Scientist: How does a binder grip a helix whose greasy side chains are interspersed with acids and amides? It has to cover the former without stranding the latter away from water. Our target is an ArpU family phage transcriptional regulator from Pediococcus.

Its sequence is: MDVMTLPKLNEKATGNQVKDFFRREYPRIARLAGKNPTELKSTNIDDMPRAPQYGNHVEDNVIEFSNNQLEYLRVVNAIKGCSMISQQIILYDLIQGYNVGWVSAALKYSPQRYNDLKKYAMNEFADTYEYWSGEDLHVYF

The starting 64-residue minibinder is: SNPAAEKLLNIVRQFIEADTPEFLDQALSLADALEGFKDLSEEMEEQVEQLKKEVEAKKARRAQ

Here is the predicted structure of the unmutated complex.
Amino acid sequence: MDVMTLPKLNEKATGNQVKDFFRREYPRIARLAGKNPTELKSTNIDDMPRAPQYGNHVEDNVIEFSNNQLEYLRVVNAIKGCSMISQQIILYDLIQGYNVGWVSAALKYSPQRYNDLKKYAMNEFADTYEYWSGEDLHVYF
Amino acid sequence: SNPAAEKLLNIVRQFIEADTPEFLDQALSLADALEGFKDLSEEMEEQVEQLKKEVEAKKARRAQ
């Protein structure tokens, strides 16, 4: 057994898990936080949802609302912790679901460079999301 | 102690740490709701007031 063996990051498989997160998990996280799943936006202060403050289950409702907002915050902060290019790729490609050819052309990258930047963006998100959420999307060999 | 209140207080702290306009406003809303929880200790009430002051200080700093 190798005493000094460290897990090797599988960047491609990690990227695939990040794609699955934005396809399968993020839409629900956004809906439960009262957000449109096809958007990632700063909410204007005047339009921000308010916690419920009445009813028979006030405490439970407030905790559920708060947990849902916190999960959404974790995703937002993870994205904001990425480089600007990575944020744009995550927003347009992974969240809004625009065609890859359209996004690469709009951002003025060749298809090959865009694919490299997208792989980097997804791995960067796995790092920042683990920091903010504690959830590990990395895949190792 | 009221375990629900402690959970919400911890969540409010995380909102404040994120330090964005949206989450600072949500932190205030949650702190107001927390004041309505049953059986809050004097210590908990003081912590809620301190969190509100922290939010207002951060909002004032962002407005500069």

Colleague: All structures and binding changes here are computed, with no measurement to confirm them. The binder starts with its first two helices against the target. Its Leu8, Ala33 and loop residue Phe37 gather around target Val62, while its Phe15 covers target Gln69 and Leu70, and its Ala18 and Phe23 meet target Leu73.

Scientist: What would you expect changing binder Ala4 to Asn to do to binding?

Colleague: Probably strengthen it. In the first helix, Ala4 only grazes target Glu59 and Ile63. Asn rests against both and hydrogen bonds to target Glu59 and Asp60, plausibly because its amide is a good donor for carboxylates. This design becomes the current lead.

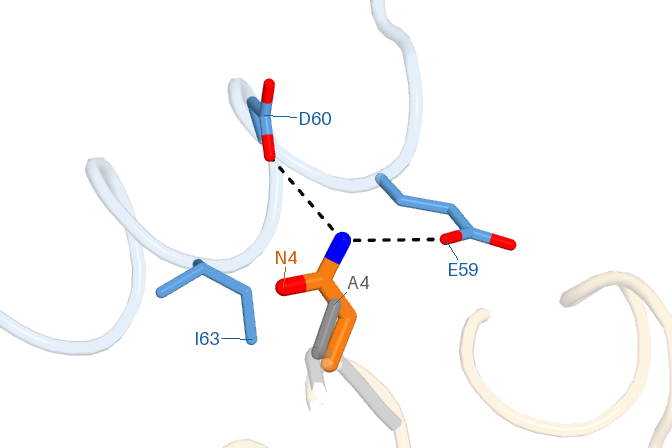
Binder Ala4 to Asn beside target Glu59, Asp60 and Ile63, with the old side chain gray, the new one orange and target residues blue. Each close-up shows one of several predicted models, with close polar atoms joined by dashes; only those that persist from model to model count as bonds in the text.

Scientist: If we change Asn4 to Phe and Lys38 to Thr, do we lose affinity?

Colleague: Yes, predicted affinity falls sharply. No reliable bound arrangement emerges, so any explanation is inference. Phe cannot make Asn4's side-chain hydrogen bonds, and Thr might disturb the loop where Lys38's backbone bonds to target Glu59.

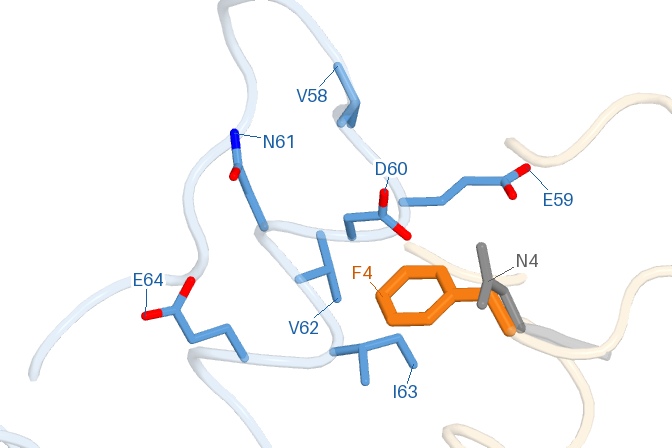
Asn4 to Phe near target Glu59, Asp60 and Ile63.

Scientist: Does the variant with Leu8 to Ile and Lys38 to Tyr retain less affinity than the current lead?

Colleague: Yes, it is predicted to retain far less, and its placement is uncertain. Ile branches closer to the backbone than Leu and may fit poorly against target Val62, but the loop edit could equally be responsible.

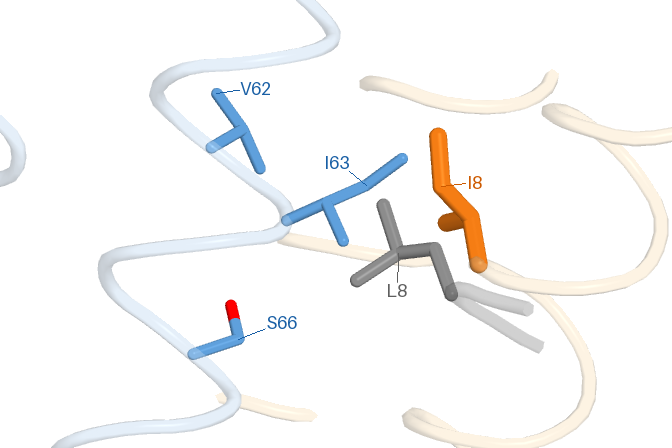
Leu8 to Ile near target Val62, Ile63 and Ser66.

Scientist: Are Asn4 to Leu and Leu30 to Phe tolerated without loss of affinity?

Colleague: No, computed affinity is lost. Leu4 touches target Glu59 and Asp60 but cannot hydrogen bond to them. On the second helix, Phe30 keeps Leu's contacts with target Phe65 and Ser66 and adds target Val62 and Gln69. The binder shifts: its Gln14 bonds to target Arg74 and its Glu22 pairs with target Lys80, while its Ala18 leaves target Leu73. The new contacts apparently don't repay the losses.

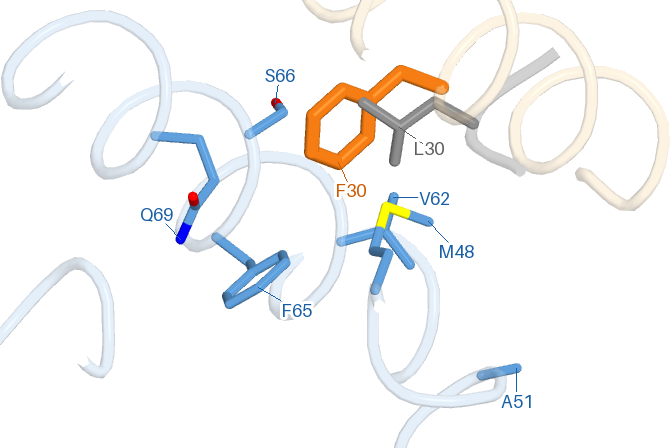
Leu30 to Phe near target Val62, Phe65, Ser66 and Gln69.

Scientist: Do Pro21 to Asn and Phe37 to Asn weaken the interaction?

Colleague: Yes, the modelled interaction weakens greatly, leaving no dependable pose. Pro21 has no lasting target contact, so I suspect the loss of Phe37, whose ring lies against target Glu59 and Val62. A small amide would cover that surface poorly.

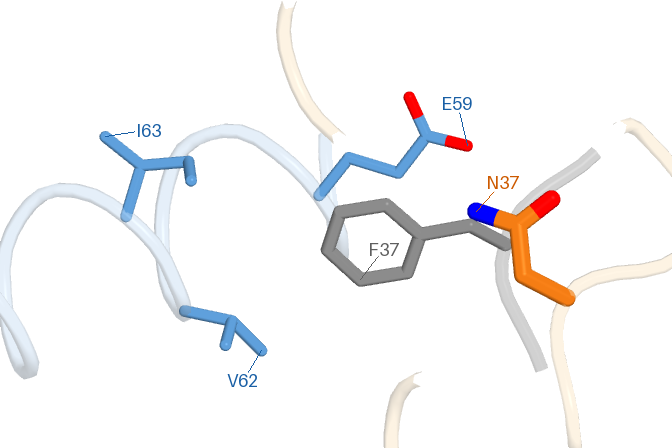
Phe37 to Asn near target Glu59, Val62 and Ile63.

Scientist: Should I expect Leu8 to Tyr with Ala18 to Ile to boost binding?

Colleague: No, expect a steep decline. These first-helix positions touch target Val62 and Leu73, respectively. Larger side chains might crowd either spot, though there is no trustworthy complex to show it.

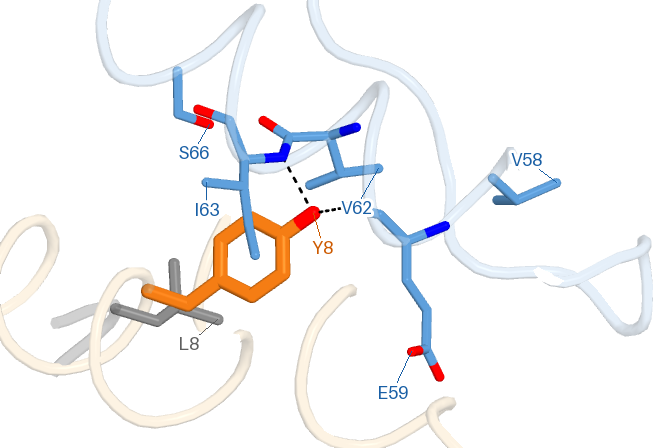
Leu8 to Tyr near target Glu59, Val62 and Ile63.

Scientist: What would Lys7 to Tyr and Gln26 to Asn do to binding, if anything?

Colleague: They are predicted to strengthen it. Lys7 only brushes target Ile63, whereas Tyr lies against target Asn67 and hydrogen bonds to it. Gln26 hardly reaches target Pro49 in the current lead, while the shorter Asn hydrogen bonds to target Gln69. Binder Phe23 also gains contact with that glutamine, although Lys38's backbone bond is lost. Either new polar pairing could explain the gain, and both edits carry forward.

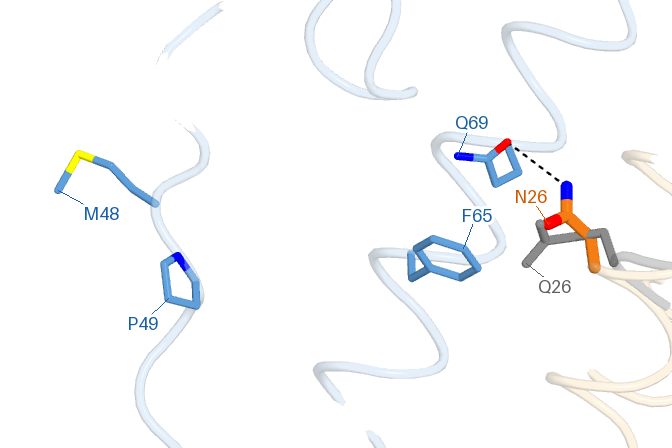
Gln26 to Asn near target Pro49, Phe65 and Gln69.

Scientist: Do we lose affinity with Asn2 to Ser, Asn4 to Ala, Gln14 to Val and Phe37 to Asp?

Colleague: Yes, predicted affinity plunges, and the binder has no clear placement. Asn2 and Asn4 both hydrogen bond to target Glu59. Replacing them while putting Asp37 near that acid probably trades attraction for repulsion. Gln14's contact with target Leu70 may suffer too.

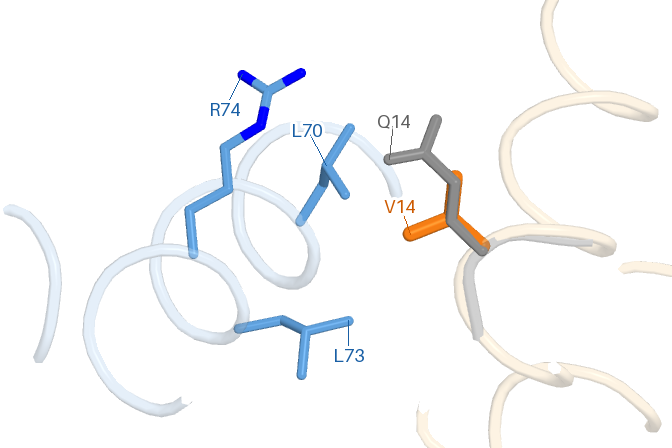
Gln14 to Val near target Leu70, Leu73 and Arg74.

Scientist: With just Gln14 to Val and Ala18 to Ile, does the binder retain less affinity?

Colleague: Yes, much less in the prediction, with no convincing pose. The original residues touch target Leu70 and Leu73. Extra grease might seem suitable there, but Val and Ile branch near the backbone, which could strain the helix or spoil its fit.

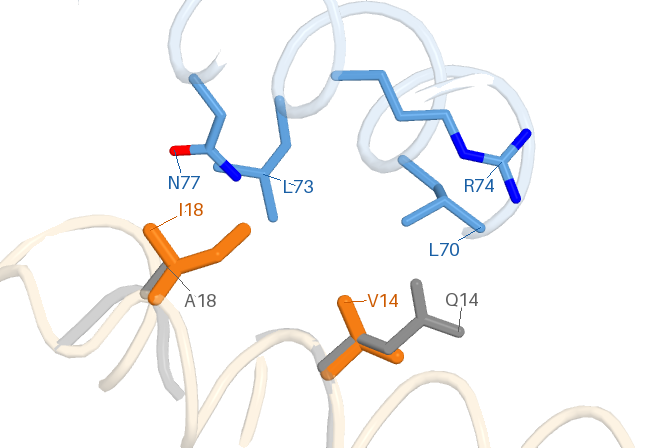
Gln14 to Val and Ala18 to Ile near target Leu70 and Leu73.

Scientist: Can the binder tolerate Phe37 to Tyr and Lys38 to Gln?

Colleague: No, a large loss of affinity is predicted, and the bound geometry is unresolved. Lys38 now only skims target Glu59. Tyr keeps the ring at position 37, but its hydroxyl may be costly to bury near target Val62. This trial cannot separate the edits.

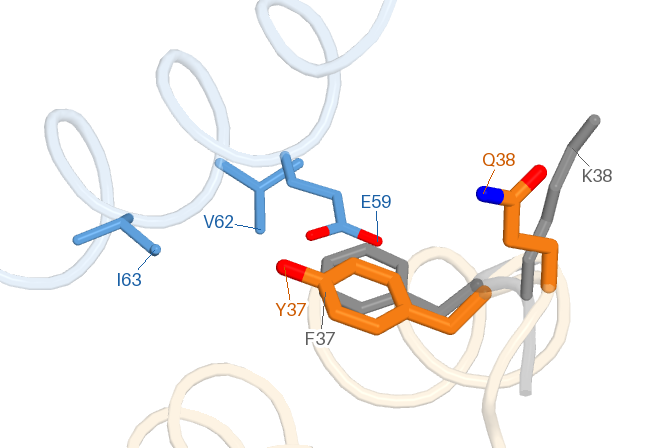
Phe37 to Tyr and Lys38 to Gln near target Glu59 and Val62.

Scientist: Is the interaction weakened by Phe15 to Tyr, Phe23 to Tyr, Asn26 to Lys and Phe37 to Ile?

Colleague: Yes, severely in the model, which offers no credible complex. The rings beside target Leu73 acquire hydroxyls, the amide bonded to target Gln69 goes, and so does the ring on target Val62. Any of these could hurt.

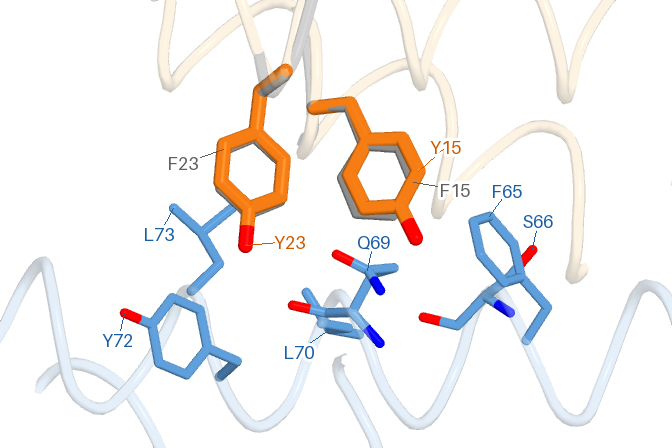
Phe15 to Tyr and Phe23 to Tyr near target Gln69, Leu70, Tyr72 and Leu73.

Scientist: Should I expect a boost from Leu8 to Val and Asp32 to Lys?

Colleague: Yes, a boost is predicted. Val keeps Leu's contacts with target Val62 and Ile63. Binder Tyr7 now reaches target Ile63 and binder Leu30 settles on target Phe65 and Ser66, though binder Gln14 leaves target Leu70. The smaller Val may let the helices seat better. Lys32 makes no stable contact, but its charge could still matter. Both join the current lead.

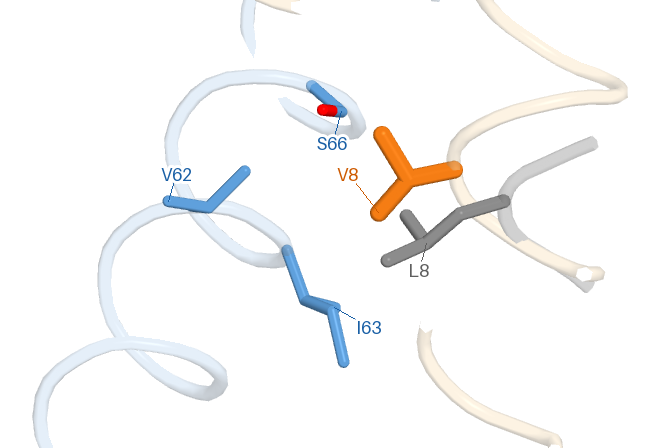
Leu8 to Val near target Val62, Ile63 and Ser66.

Scientist: What would you expect from Asn26 to Glu alone?

Colleague: I'd expect much weaker binding. Glu forms a salt bridge with target Lys35 but gives up the hydrogen bond and packing with target Gln69, which also loses contact with binder Phe23. The amide pairing seems worth more than the charge pair.

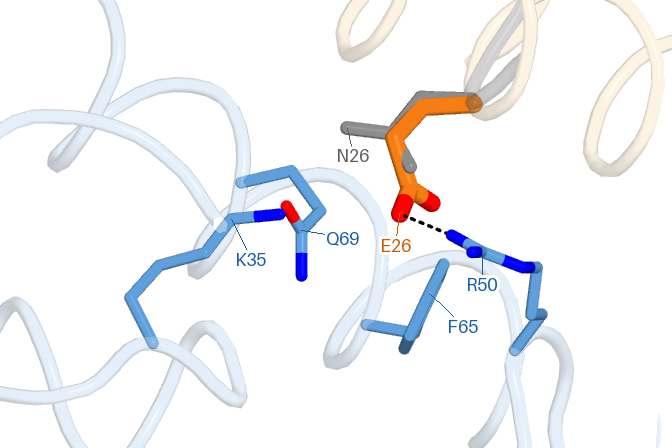
Asn26 to Glu near target Lys35, Phe65 and Gln69.

Scientist: If we change Asn2 to Leu and Val8 to Ile, does affinity fall?

Colleague: Yes, computed affinity falls a long way. Leu2 loses the hydrogen bond to target Glu59. Binder Ser1's backbone picks up that acid, but Lys38's backbone, bonded to it again in the current lead, lets go. Ile8 touches the same target residues as Val, so its contacts reveal no penalty, though its bulk may matter.

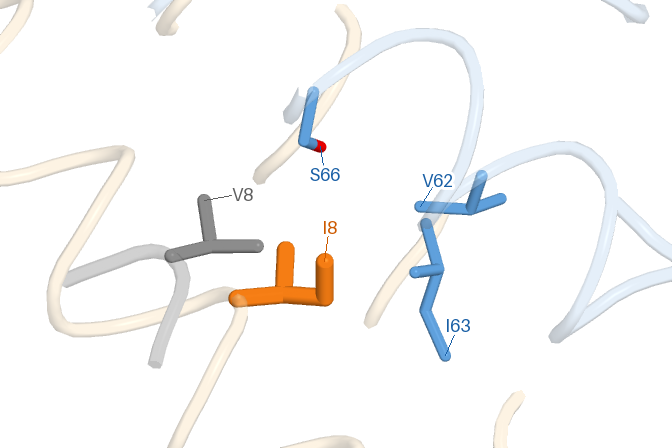
Val8 to Ile near target Val62, Ile63 and Ser66.

Scientist: Does a variant with Phe15 to Leu and Leu30 to Ala hold less affinity than the current lead?

Colleague: Yes, it is predicted to hold less. Leu15 keeps target Gln69 but no longer reaches target Leu70 or Leu73, and Ala30 keeps target Phe65 but loses target Ser66. Smaller side chains probably leave this stretch less well covered.

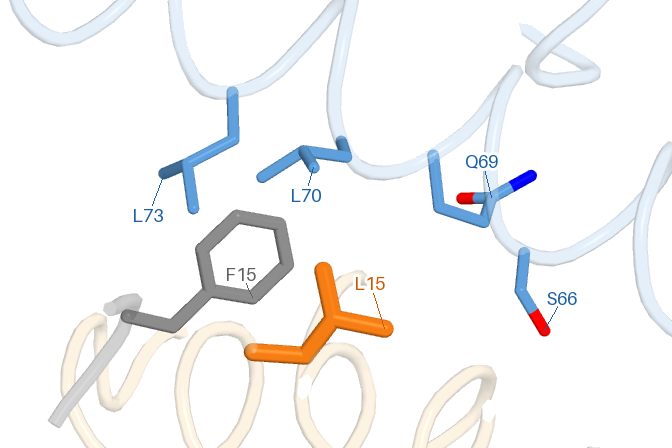
Phe15 to Leu near target Gln69, Leu70 and Leu73.

Scientist: Are Phe23 to Glu, Asn26 to Arg, Phe37 to Glu and Lys38 to Glu tolerated?

Colleague: No, modelled affinity drops heavily, with no settled pose. Charges replace the rings on target Leu73 and Val62 and the amide at target Gln69. The new loop acids may also repel target Glu59.

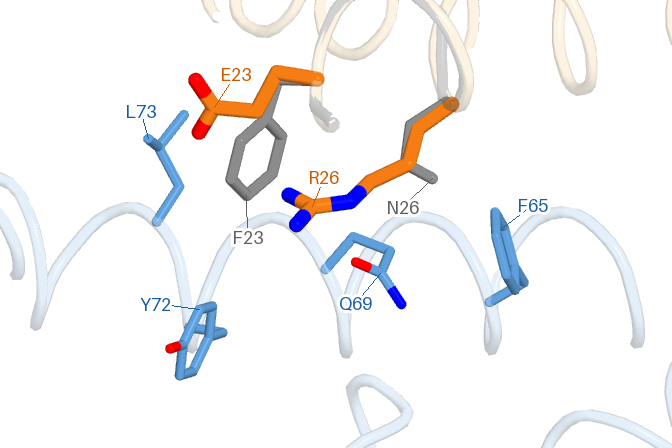
Asn26 to Arg and Phe23 to Glu near target Phe65, Gln69, Tyr72 and Leu73.

Scientist: Does Phe23 to Glu with Ser29 to Asp weaken the interaction?

Colleague: Yes, it is predicted to be far weaker, and the binder cannot be placed reliably. Ser29 has no persistent target contact, so the likelier cause is swapping the ring against target Gln69 and Leu73 for a carboxylate that prefers water.

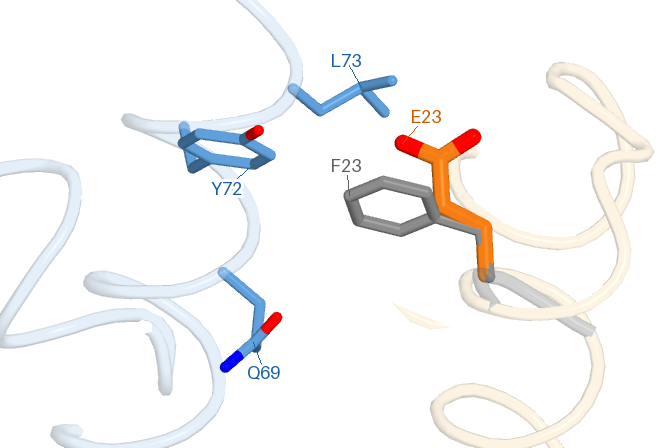
Phe23 to Glu near target Gln69, Tyr72 and Leu73.

Scientist: Should I expect Glu17 to Ala, Phe23 to Trp, Leu34 to Ile and Arg61 to Ala to boost binding?

Colleague: Yes, expect a boost. Trp23 keeps target Gln69 and Leu73 and extends to target Tyr72. Binder Gln14 regains target Leu70, while binder Asn26 loses its packing against target Gln69 but keeps the hydrogen bond. The broader ring is a plausible cause, since the other edited positions make no steady contact, but it isn't tested alone. All four edits are kept.

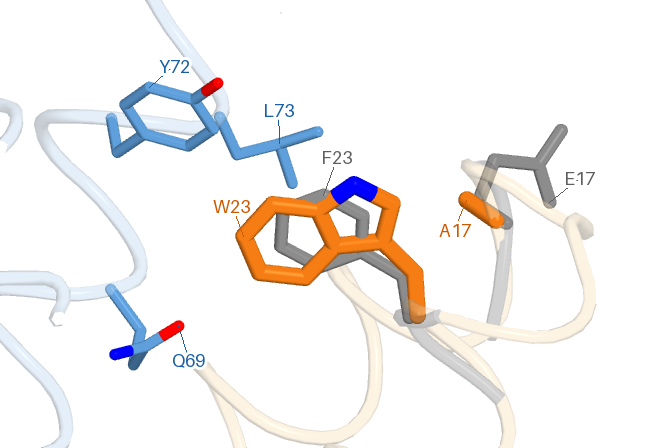
Phe23 to Trp and Glu17 to Ala, with target Gln69, Tyr72 and Leu73.

Scientist: Which design comes out best overall?

Colleague: That one, which is predicted to bind far better than the start. It carries Asn4, Tyr7, Val8, Ala17, Trp23, Asn26, Lys32, Ile34 and Ala61.

Its sequence is: SNPNAEYVLNIVRQFIAADTPEWLDNALSLAKAIEGFKDLSEEMEEQVEQLKKEVEAKKAARAQ

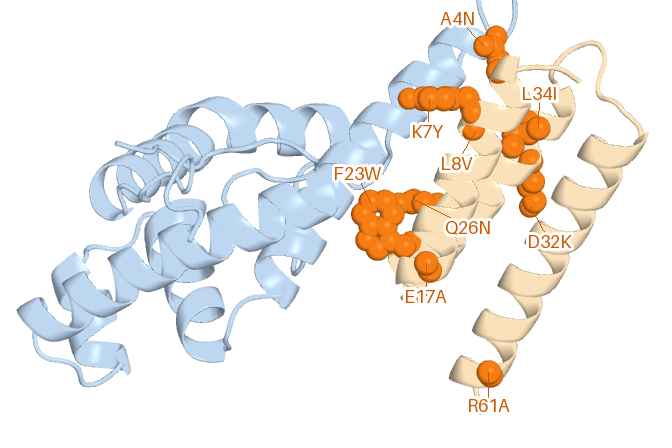
The final complex, with the target pale blue, the binder pale orange and side chains that differ from the start as orange spheres.

Scientist: So what does this target want from a binder?

Colleague: The predictions favor neutral hydrogen-bonding partners for its polar groups: binder Asn2 and Asn4 at target Glu59, binder Tyr7 at target Asn67, and binder Asn26 at target Gln69. Only positions 4 and 26 are tested by single edits, so the other preferences are less certain.

They also favor well-fitted nonpolar cover. The binder's compact Val8 and aromatic Phe37 sit on target Val62, and its Ile11 and Leu30 flank target Ser66. Its Phe15 and Trp23 rings surround target Leu73, alongside a small Ala18.

The predictions argue against acids at binder positions 23, 26 and 37, extra bulk at 8 or 18, and shrinking 15 and 30 together. They also favor leaving Phe37 alone, since every variant that replaces it fares far worse.